Q: What is the target, and where does the binder sit?

A: It is a 4Fe-4S ferredoxin-type domain-containing protein. A nanobody meets a lysine-rich surface formed by its N-terminus and nearby strands and loops. Structures and binding outcomes here are computed, not measured.

Q: Here are the sequences, numbered sequentially rather than by an antibody scheme.

Target: MPKKRYKIEYDPQACIGAGPCAAVSPEQWYLDEQRKAHAKGGIKNKATGHEILECDEAELDEHMNAAVSCPVQVIKIFDQETGKQLV

Starting nanobody: DVQLVESGGGLVNPGGSLRLSCAASGRLFKHATMGWFRQAPGKEREFVVAIDRNGITYDAVSLEGRFTISRDNAKNTVYLQINSLRPEDTAVYYCASVLGAEESTLRDVGEWDYWGQGTLVTVSS

Computed backbone of the complex, before any changes:
């Protein structure tokens, strides 16, 4: 069972690098030493290379802002109660 | 009905490597998702890596790929290879198991059914 309502799925290989995600939402997103963006607390699926995390309503706006600042399909956000993809 | 016993902890120098083992009991080992967590002094237990029944592995992004999990179903054993050790890796390392976990919940301690007693890794500073 999911513990939190929203799931974030992020493909770092689709990210063009330097930082709009981290700049827009620095409390939830950061740049590593190779200037790749990551969400804090992510778990990487080593088969797909995608990074996964869950968040509650309190963090949703920051993750939505990060997602809309990046090209489509880089950051996806799902509402796990309804099954709807929000971005 | 599952017992997990970690071994292989000890004192290591920074930059070194260490391999931990987790011996598991029980007939359902090959179906379980197996994982490693760690707990540094004064901190909460945190997710490190996991491997599912199909051999797909998952790691905490913040640990920068320095931790590798593997399993040997014939020996009912899970391994943790730790590379490029840093003083902040000092912690008690715990093996854990669960059936049917979703990848998005692997970092949640409450989603894991069985835990070992832990093995201490100390990285000299």
């Amino acid at each position: 069972m999911p513990k939190k309502r929203y799931k974030i799925e992020y493909d770092p290989q689709a990210c063009i690098g330097a930082g709009p995600c981290a700049a827009v939402s620095p409390e939830q997103w950061y740049l590593d030493e190779q200037r790749k963006a990551h969400a804090k607390g992510g778990i990487k699926n080593k088969a797909t290379g995608h990074e996964i995390l869950e968040c509650d309503e309190a963090e949703l706006d920051e993750h939505m802002n990060a997602a809309v600042s990046c090209p489509v399909q880089v950051i996806k956000i799902f509402d796990q109660e309804t099954g709807k993809q929000l971005v | 009905d599952v017992q997990l016993v970690e071994s292989g902890g000890g004192l290591v120098n920074p930059g070194g490597s260490l391999r931990l083992s987790c011996a598991a009991s029980g007939r359902l080992f090959k179906h379980a998702t197996m994982g490693w967590f760690r707990q540094a002094p004064g901190k909460e237990r945190e997710f490190v890596v996991a491997i599912d029944r199909n051999g797909i592995t998952y790691d905490a992004v913040s640990l920068e790929g320095r931790f590798t999990i593997s399993r040997d179903n014939a020996k009912n054993t899970v391994y943790l290879q730790i590379n490029s050790l840093r003083p902040e890796d000092t912690a008690v390392y715990y093996c854990a198991s669960v059936l049917g976990a979703e990848e998005s919940t692997l970092r949640d301690v409450g989603e894991w059914d069985y835990w070992g007693q832990g093995t201490l890794v100390t990285v000299s500073s």

How do they fit?

A: The binder's CDR2 runs along target K44 to A47, with backbone hydrogen bonds from T57 and D59. Framework F47 and V61 rest against target I43, while CDR3 reaches the N-terminus, K7, I52 and E54. This design is our first baseline, the best so far.

Q: Does the nanobody bind better with I56→L + L106→P?

A: No, it is predicted to bind worse. I56 rests against target A47, and L106 only grazes target I43. The variant cannot be placed reliably, so its contacts are unknown, though proline may constrain CDR3 awkwardly.

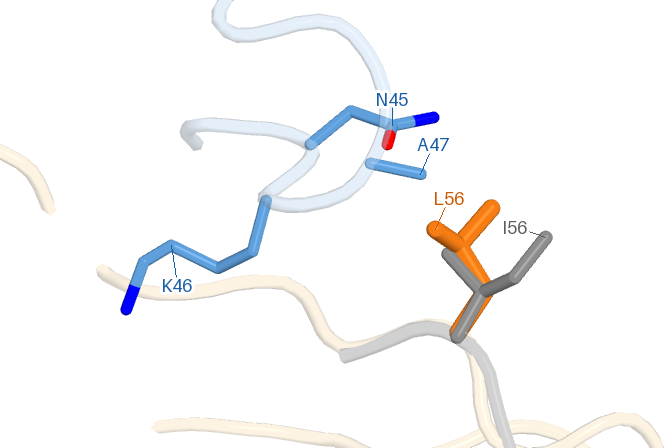
I56→L overlaid on the earlier pose near target N45, K46 and A47, with the old side chain gray, the new orange and target residues blue. These views use one predicted model apiece and draw its polar contacts as dashes; the text follows the consensus of the predictions, so the two can differ.

Q: If the baseline acquires N54→D + E102→F + L106→I + V109→L, which way does binding move?

A: Downward, most likely. N54 and V109 have no steady partner, while E102 brushes target M1 and P2. The modelled pose becomes uncertain, and such faint original contacts do not explain why.

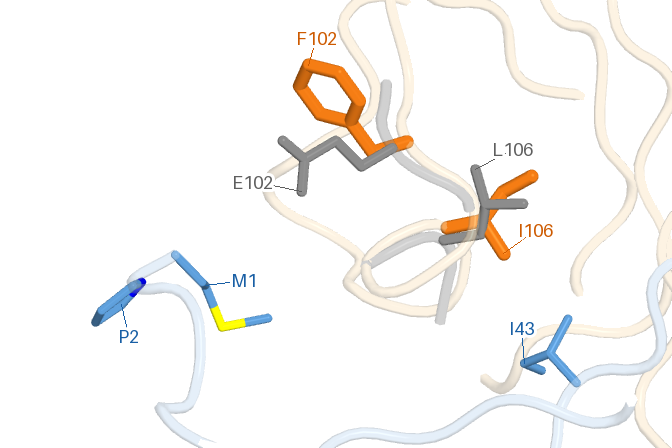
E102→F and L106→I near target M1, P2 and I43.

Q: Would E102→Y + L106→I mature affinity?

A: No, predicted affinity erodes, again without a dependable pose. As in the previous round, an aromatic replaces the acid near the target's N-terminus and position 106 becomes isoleucine. Either could be responsible.

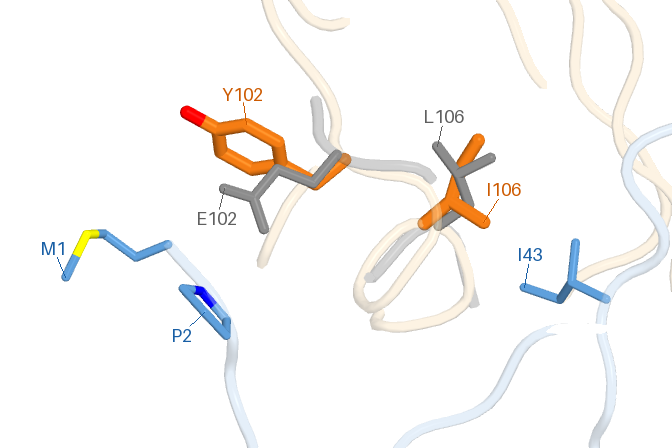
E102→Y and L106→I overlaid on the earlier pose near target M1, P2 and I43.

Q: What happens to binding with I56→T + D108→E?

A: It probably deteriorates. Threonine puts a polar group where I56 meets target A47, and glutamate lengthens the side chain that forms a salt bridge with target K3. No trustworthy pose shows which matters.

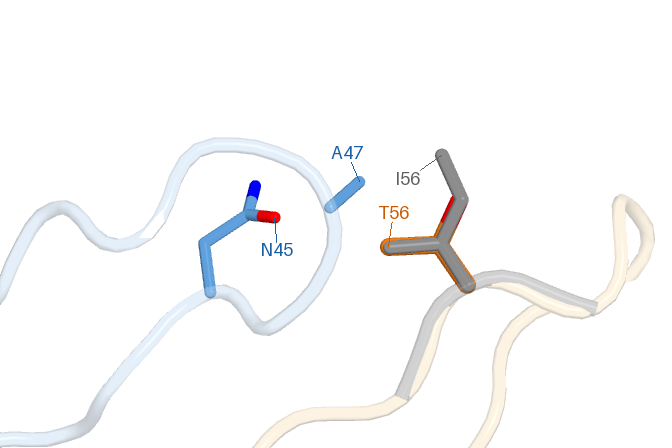
I56→T near target N45 and A47.

Q: Does the Y58→H + R107→W variant hold on more tightly?

A: Seemingly not; its predicted grip loosens. Y58 lies against target I43 and N45, and R107 against G41 and I43. Tryptophan removes a positive charge near target K4, which sounds helpful, but the pair leaves the placement unresolved.

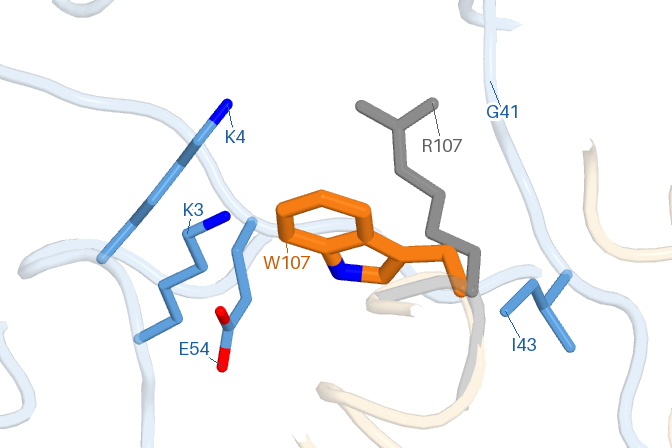
R107→W overlaid on the earlier pose near target K3, K4, G41, I43 and E54.

Q: Does D59→T + E102→Y + S104→R + L106→F leave the target more firmly bound?

A: No, less firmly in the prediction, with no clear pose. Threonine cannot keep D59's salt bridge to target K46. Arginine also brings a positive charge beside target K7, where S104 sits and hydrogen-bonds to target E54. Both are plausible costs.

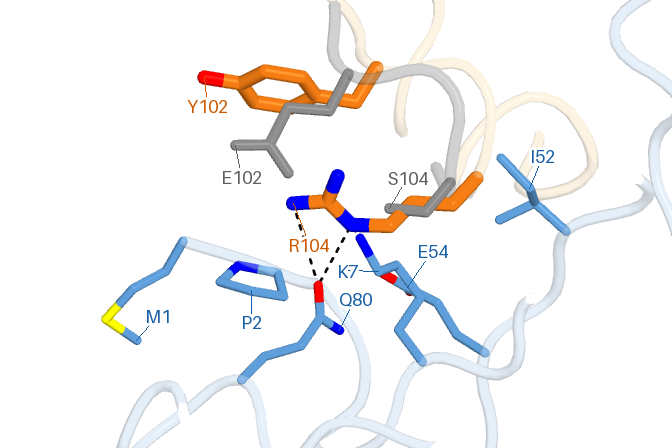
S104→R and E102→Y near target M1, P2, K7, I52, E54 and Q80.

Q: Is binding better with D108→R + G110→D?

A: Yes, it is predicted to be better, and this becomes the baseline. R108 gives up aspartate's bridge to target K3 but reaches target E54 for a new one and hydrogen-bonds to the P2 backbone. D110 touches target M1, where glycine had no steady contact, while S104 lets go of E54. Apparently this lysine-rich site has room for a well-placed positive charge, though the substitutions share the credit.

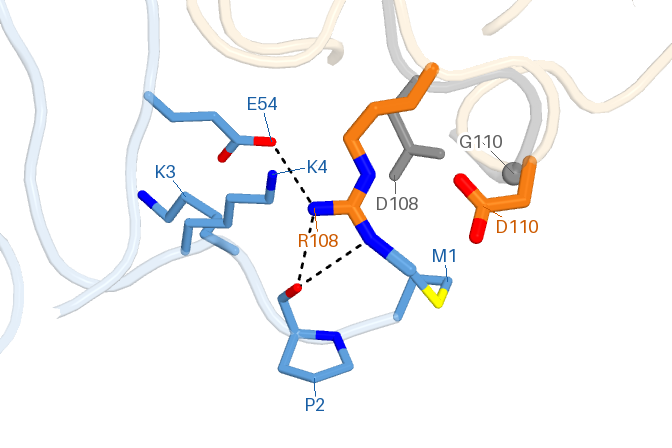
D108→R and G110→D near target M1, P2, K3, K4 and E54.

Q: Where would I56→A + E102→R + R107→D + D110→E move binding?

A: Sharply downward, most likely. In this baseline E102 bridges to target K3, and R107 hydrogen-bonds to the target's G41 backbone. Reversing both charges could upset these contacts, while alanine offers target A47 less surface. The variant's pose is too uncertain to check.

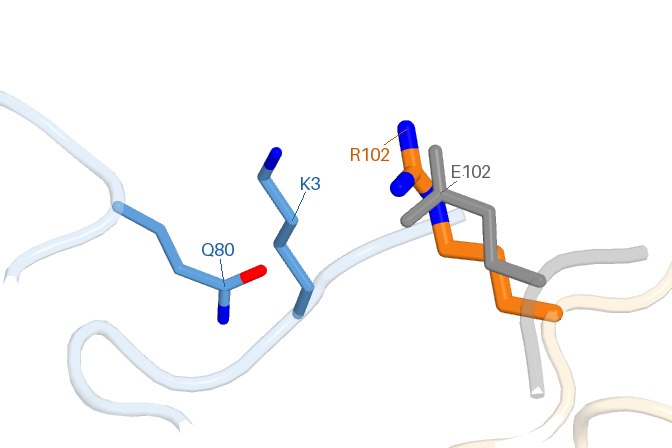
E102→R near target K3 and Q80.

Q: Is H31→Y + N54→D + E103→F + R107→K an affinity-maturing change?

A: No, predicted affinity erodes badly, and no reliable pose emerges. H31 and N54 have no steady partners. E103 hydrogen-bonds to target N45, which phenylalanine's side chain cannot do, and lysine alters the group facing target G41. The cause is not isolated.

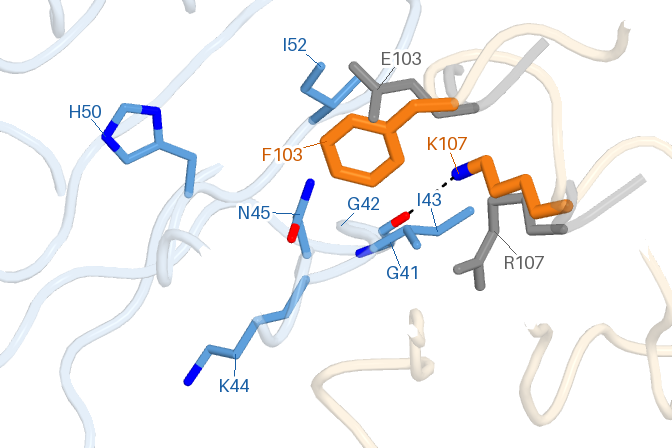
E103→F and R107→K near target G41, I43, N45 and I52.

Q: What happens with L106→F alone?

A: Binding probably stays level. Like leucine, phenylalanine only skims target I43, so the extra bulk finds little to do. Elsewhere, D59 settles against target K46 and R107 loses its bond to G41. The baseline keeps leucine.

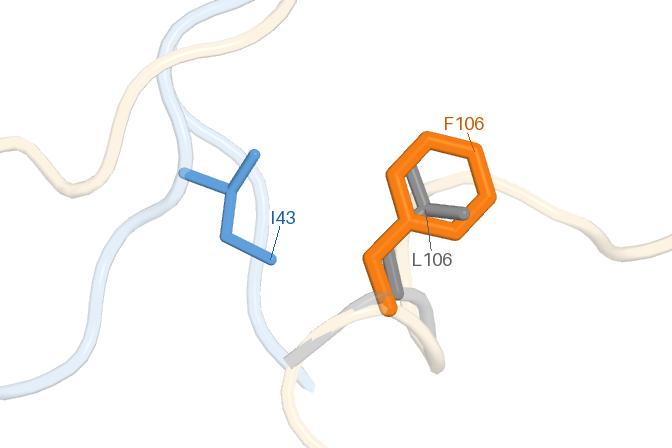
L106→F beside target I43.

Q: Does the E103→D + T105→W variant grip more tightly?

A: Seemingly yes, and this predicted gain is carried forward. D103 trades the hydrogen bond with target N45 for a salt bridge to K7, still touching I52. Threonine met only target K3, whereas W105 spreads over K3, E54 and Q80 and hydrogen-bonds to E54, as suits a broad ring with an NH donor. S104 gains a bond to target Q80, and E111 replaces E102 as the partner of target K3.

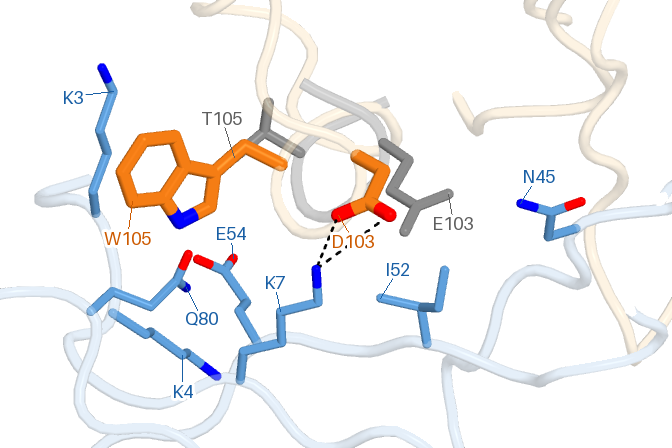
T105→W and E103→D near target K3, K7, N45, I52, E54 and Q80.

Q: Is the target held more firmly with W105→T + R107→K?

A: No, less firmly, as modelled. Threonine keeps target K3 but loses E54 and Q80. K107 retains the bond to the target's G41 backbone, while Y58 slips off target I43 and S104 loses its bond to Q80. This suggests tryptophan matters, although lysine may contribute to the decline.

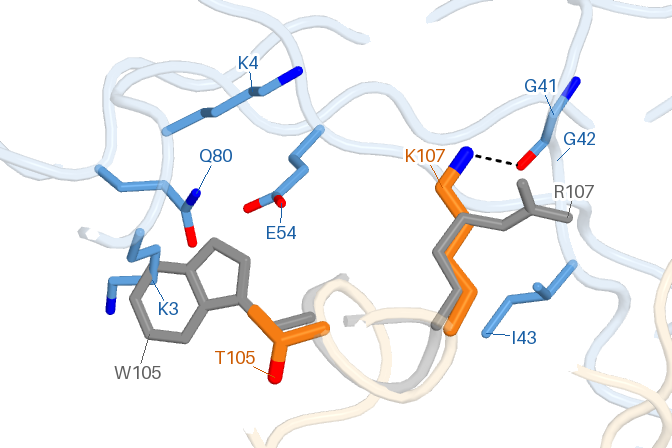
W105→T and R107→K near target K3, G41, I43, E54 and Q80.

Q: Does the nanobody bind better with Y58→P + S104→T?

A: No, it is predicted to bind far worse, with no settled pose. Proline removes the ring lying on target I43 and N45 and could distort the backbone between the hydrogen bonds at binder positions 57 and 59. Threonine's extra methyl might also crowd target K7.

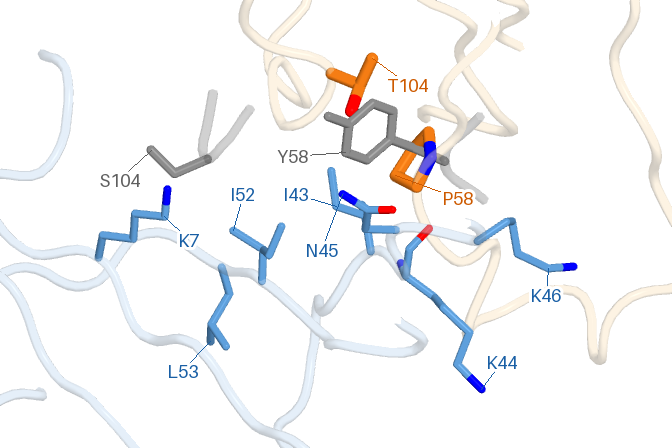
Y58→P and S104→T overlaid on the earlier pose near target K7, I43, N45 and I52.

Q: If the baseline acquires D103→Q + E111→D, which way does binding go?

A: Steeply downward, most likely. Q103 keeps target I52 and hydrogen-bonds to N45, but loses the bridge to K7. D111 still bridges to target K3 but lies less snugly against it, and R108 now sits near that lysine's like charge. A poorer charge match is a reasonable inference.

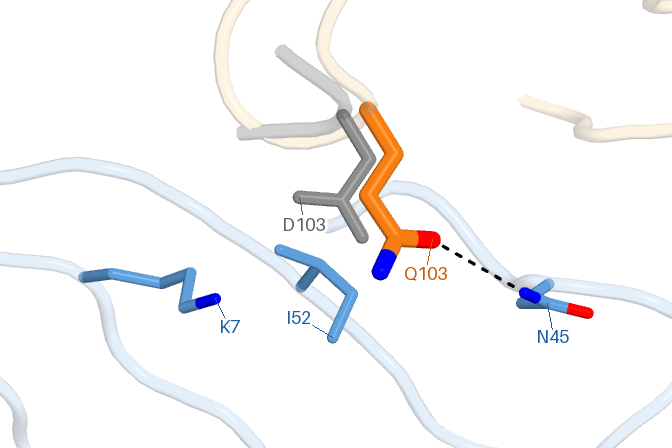
D103→Q near target K7, N45 and I52.

Q: Would R53→K + G55→D + T57→R + D59→E mature affinity?

A: Yes, predicted affinity matures, and the baseline takes all four. Positions 53 and 55 have no steady target contact before or after. R57 keeps threonine's contacts with target K46. E59 preserves the backbone bond to target K44 and the bridge to K46, and its longer chain also lies against K46. That modest addition may help, but it cannot be singled out.

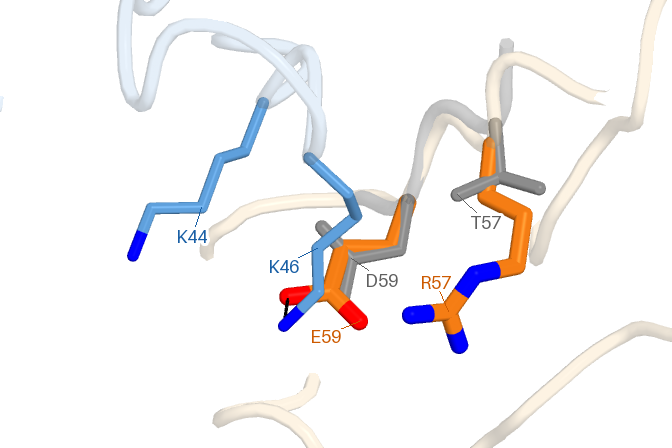
D59→E and T57→R near target K44 and K46.

Q: What happens when the binder carries N54→D by itself?

A: Binding probably improves, and D54 joins the baseline. Neither residue steadily touches the target, so contacts do not explain it. Longer-range attraction to target lysines or an effect on CDR2's shape is conceivable. The same substitution appeared in two losing combinations, so a group's result need not describe each member.

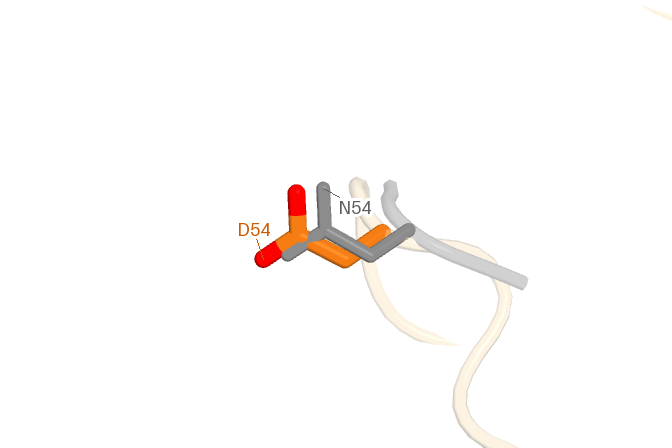
N54→D, with no target residue close enough to be drawn.

Q: Does the R57→Y + D103→S + S104→D + R107→G variant hold on more tightly?

A: Seemingly not; its predicted grip loosens greatly. Y57 keeps the contacts with target K46. S103 disengages, and D104 takes over target K7 and I52. G107 loses the bond to target G41 and scarcely reaches I43, while W105 loses its hydrogen bonds to target K4 and E54. Keeping an acid on K7 appears insufficient when the surrounding contacts give way.

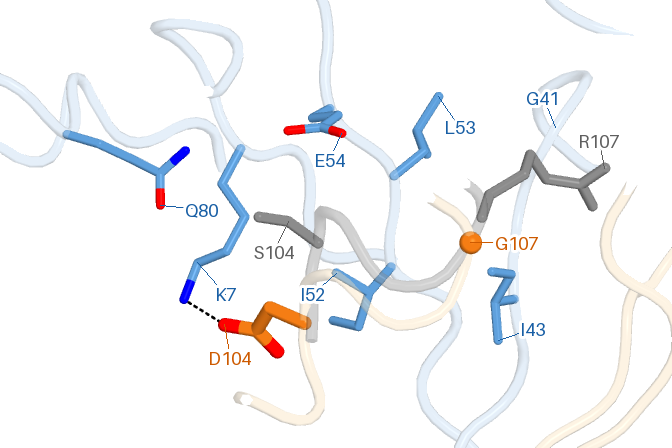
S104→D and R107→G near target K7, G41, I43, I52, E54 and Q80.

Q: Does E59→F + R108→L leave the target more firmly bound?

A: No, far less firmly in the prediction. F59 keeps the backbone bond to target K44 and still touches K46, but cannot form the salt bridge. L108 retains only target K3, losing the bridge to E54 and the bonds to the M1 and P2 backbone. W105 also loses its bond to target K4. Nonpolar contact seems a poor replacement for these polar links.

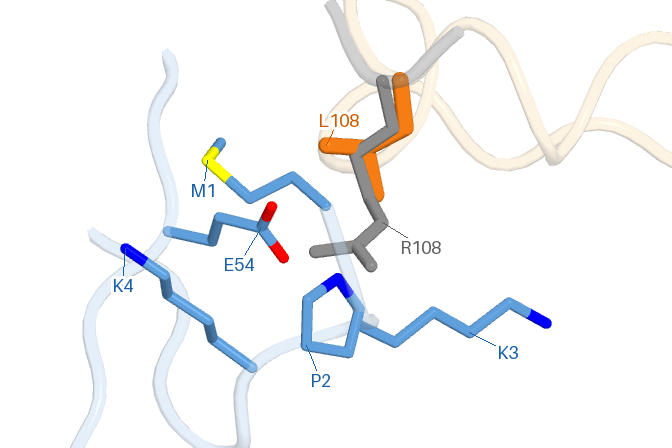
R108→L near target M1, P2, K3, K4 and E54.

Q: Which design is best overall?

A: The baseline reached with N54→D, which also carries R53→K + G55→D + T57→R + D59→E + E103→D + T105→W + D108→R + G110→D. It is predicted to bind far better than the start, with a confidently modelled interface.

Its sequence: DVQLVESGGGLVNPGGSLRLSCAASGRLFKHATMGWFRQAPGKEREFVVAIDKDDIRYEAVSLEGRFTISRDNAKNTVYLQINSLRPEDTAVYYCASVLGAEDSWLRRVDEWDYWGQGTLVTVSS

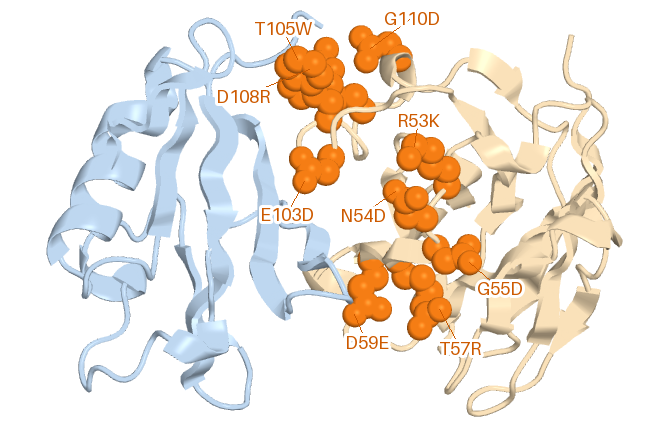
The whole final complex, with the target pale blue, the binder pale orange and side chains that differ from the start as orange spheres.

Q: What does this target want from a binder?

A: The predictions favor a CDR2 backbone that pairs with target K44 and K46 through binder positions 59 and 57, with an acid at 59 for K46. They favor keeping F47, Y58 and V61 around target I43, and I56 against A47.

In CDR3, they favor charges matched to individual partners: acids at 103 and 111 for target K7 and K3, and arginine at 108 for target E54 and the N-terminal backbone. Tryptophan at 105 supplies breadth and hydrogen bonds, small polar S104 reaches target Q80, and R107 holds the G41 backbone. Aspartate at 54 is favored without any steady contact.

They disfavor combinations that remove those salt bridges, shrink 105 or 107, or put proline at 58 or 106, while phenylalanine at 106 brings no predicted gain. Most substitutions come in groups, so these preferences are firmer for the combinations than for any single residue.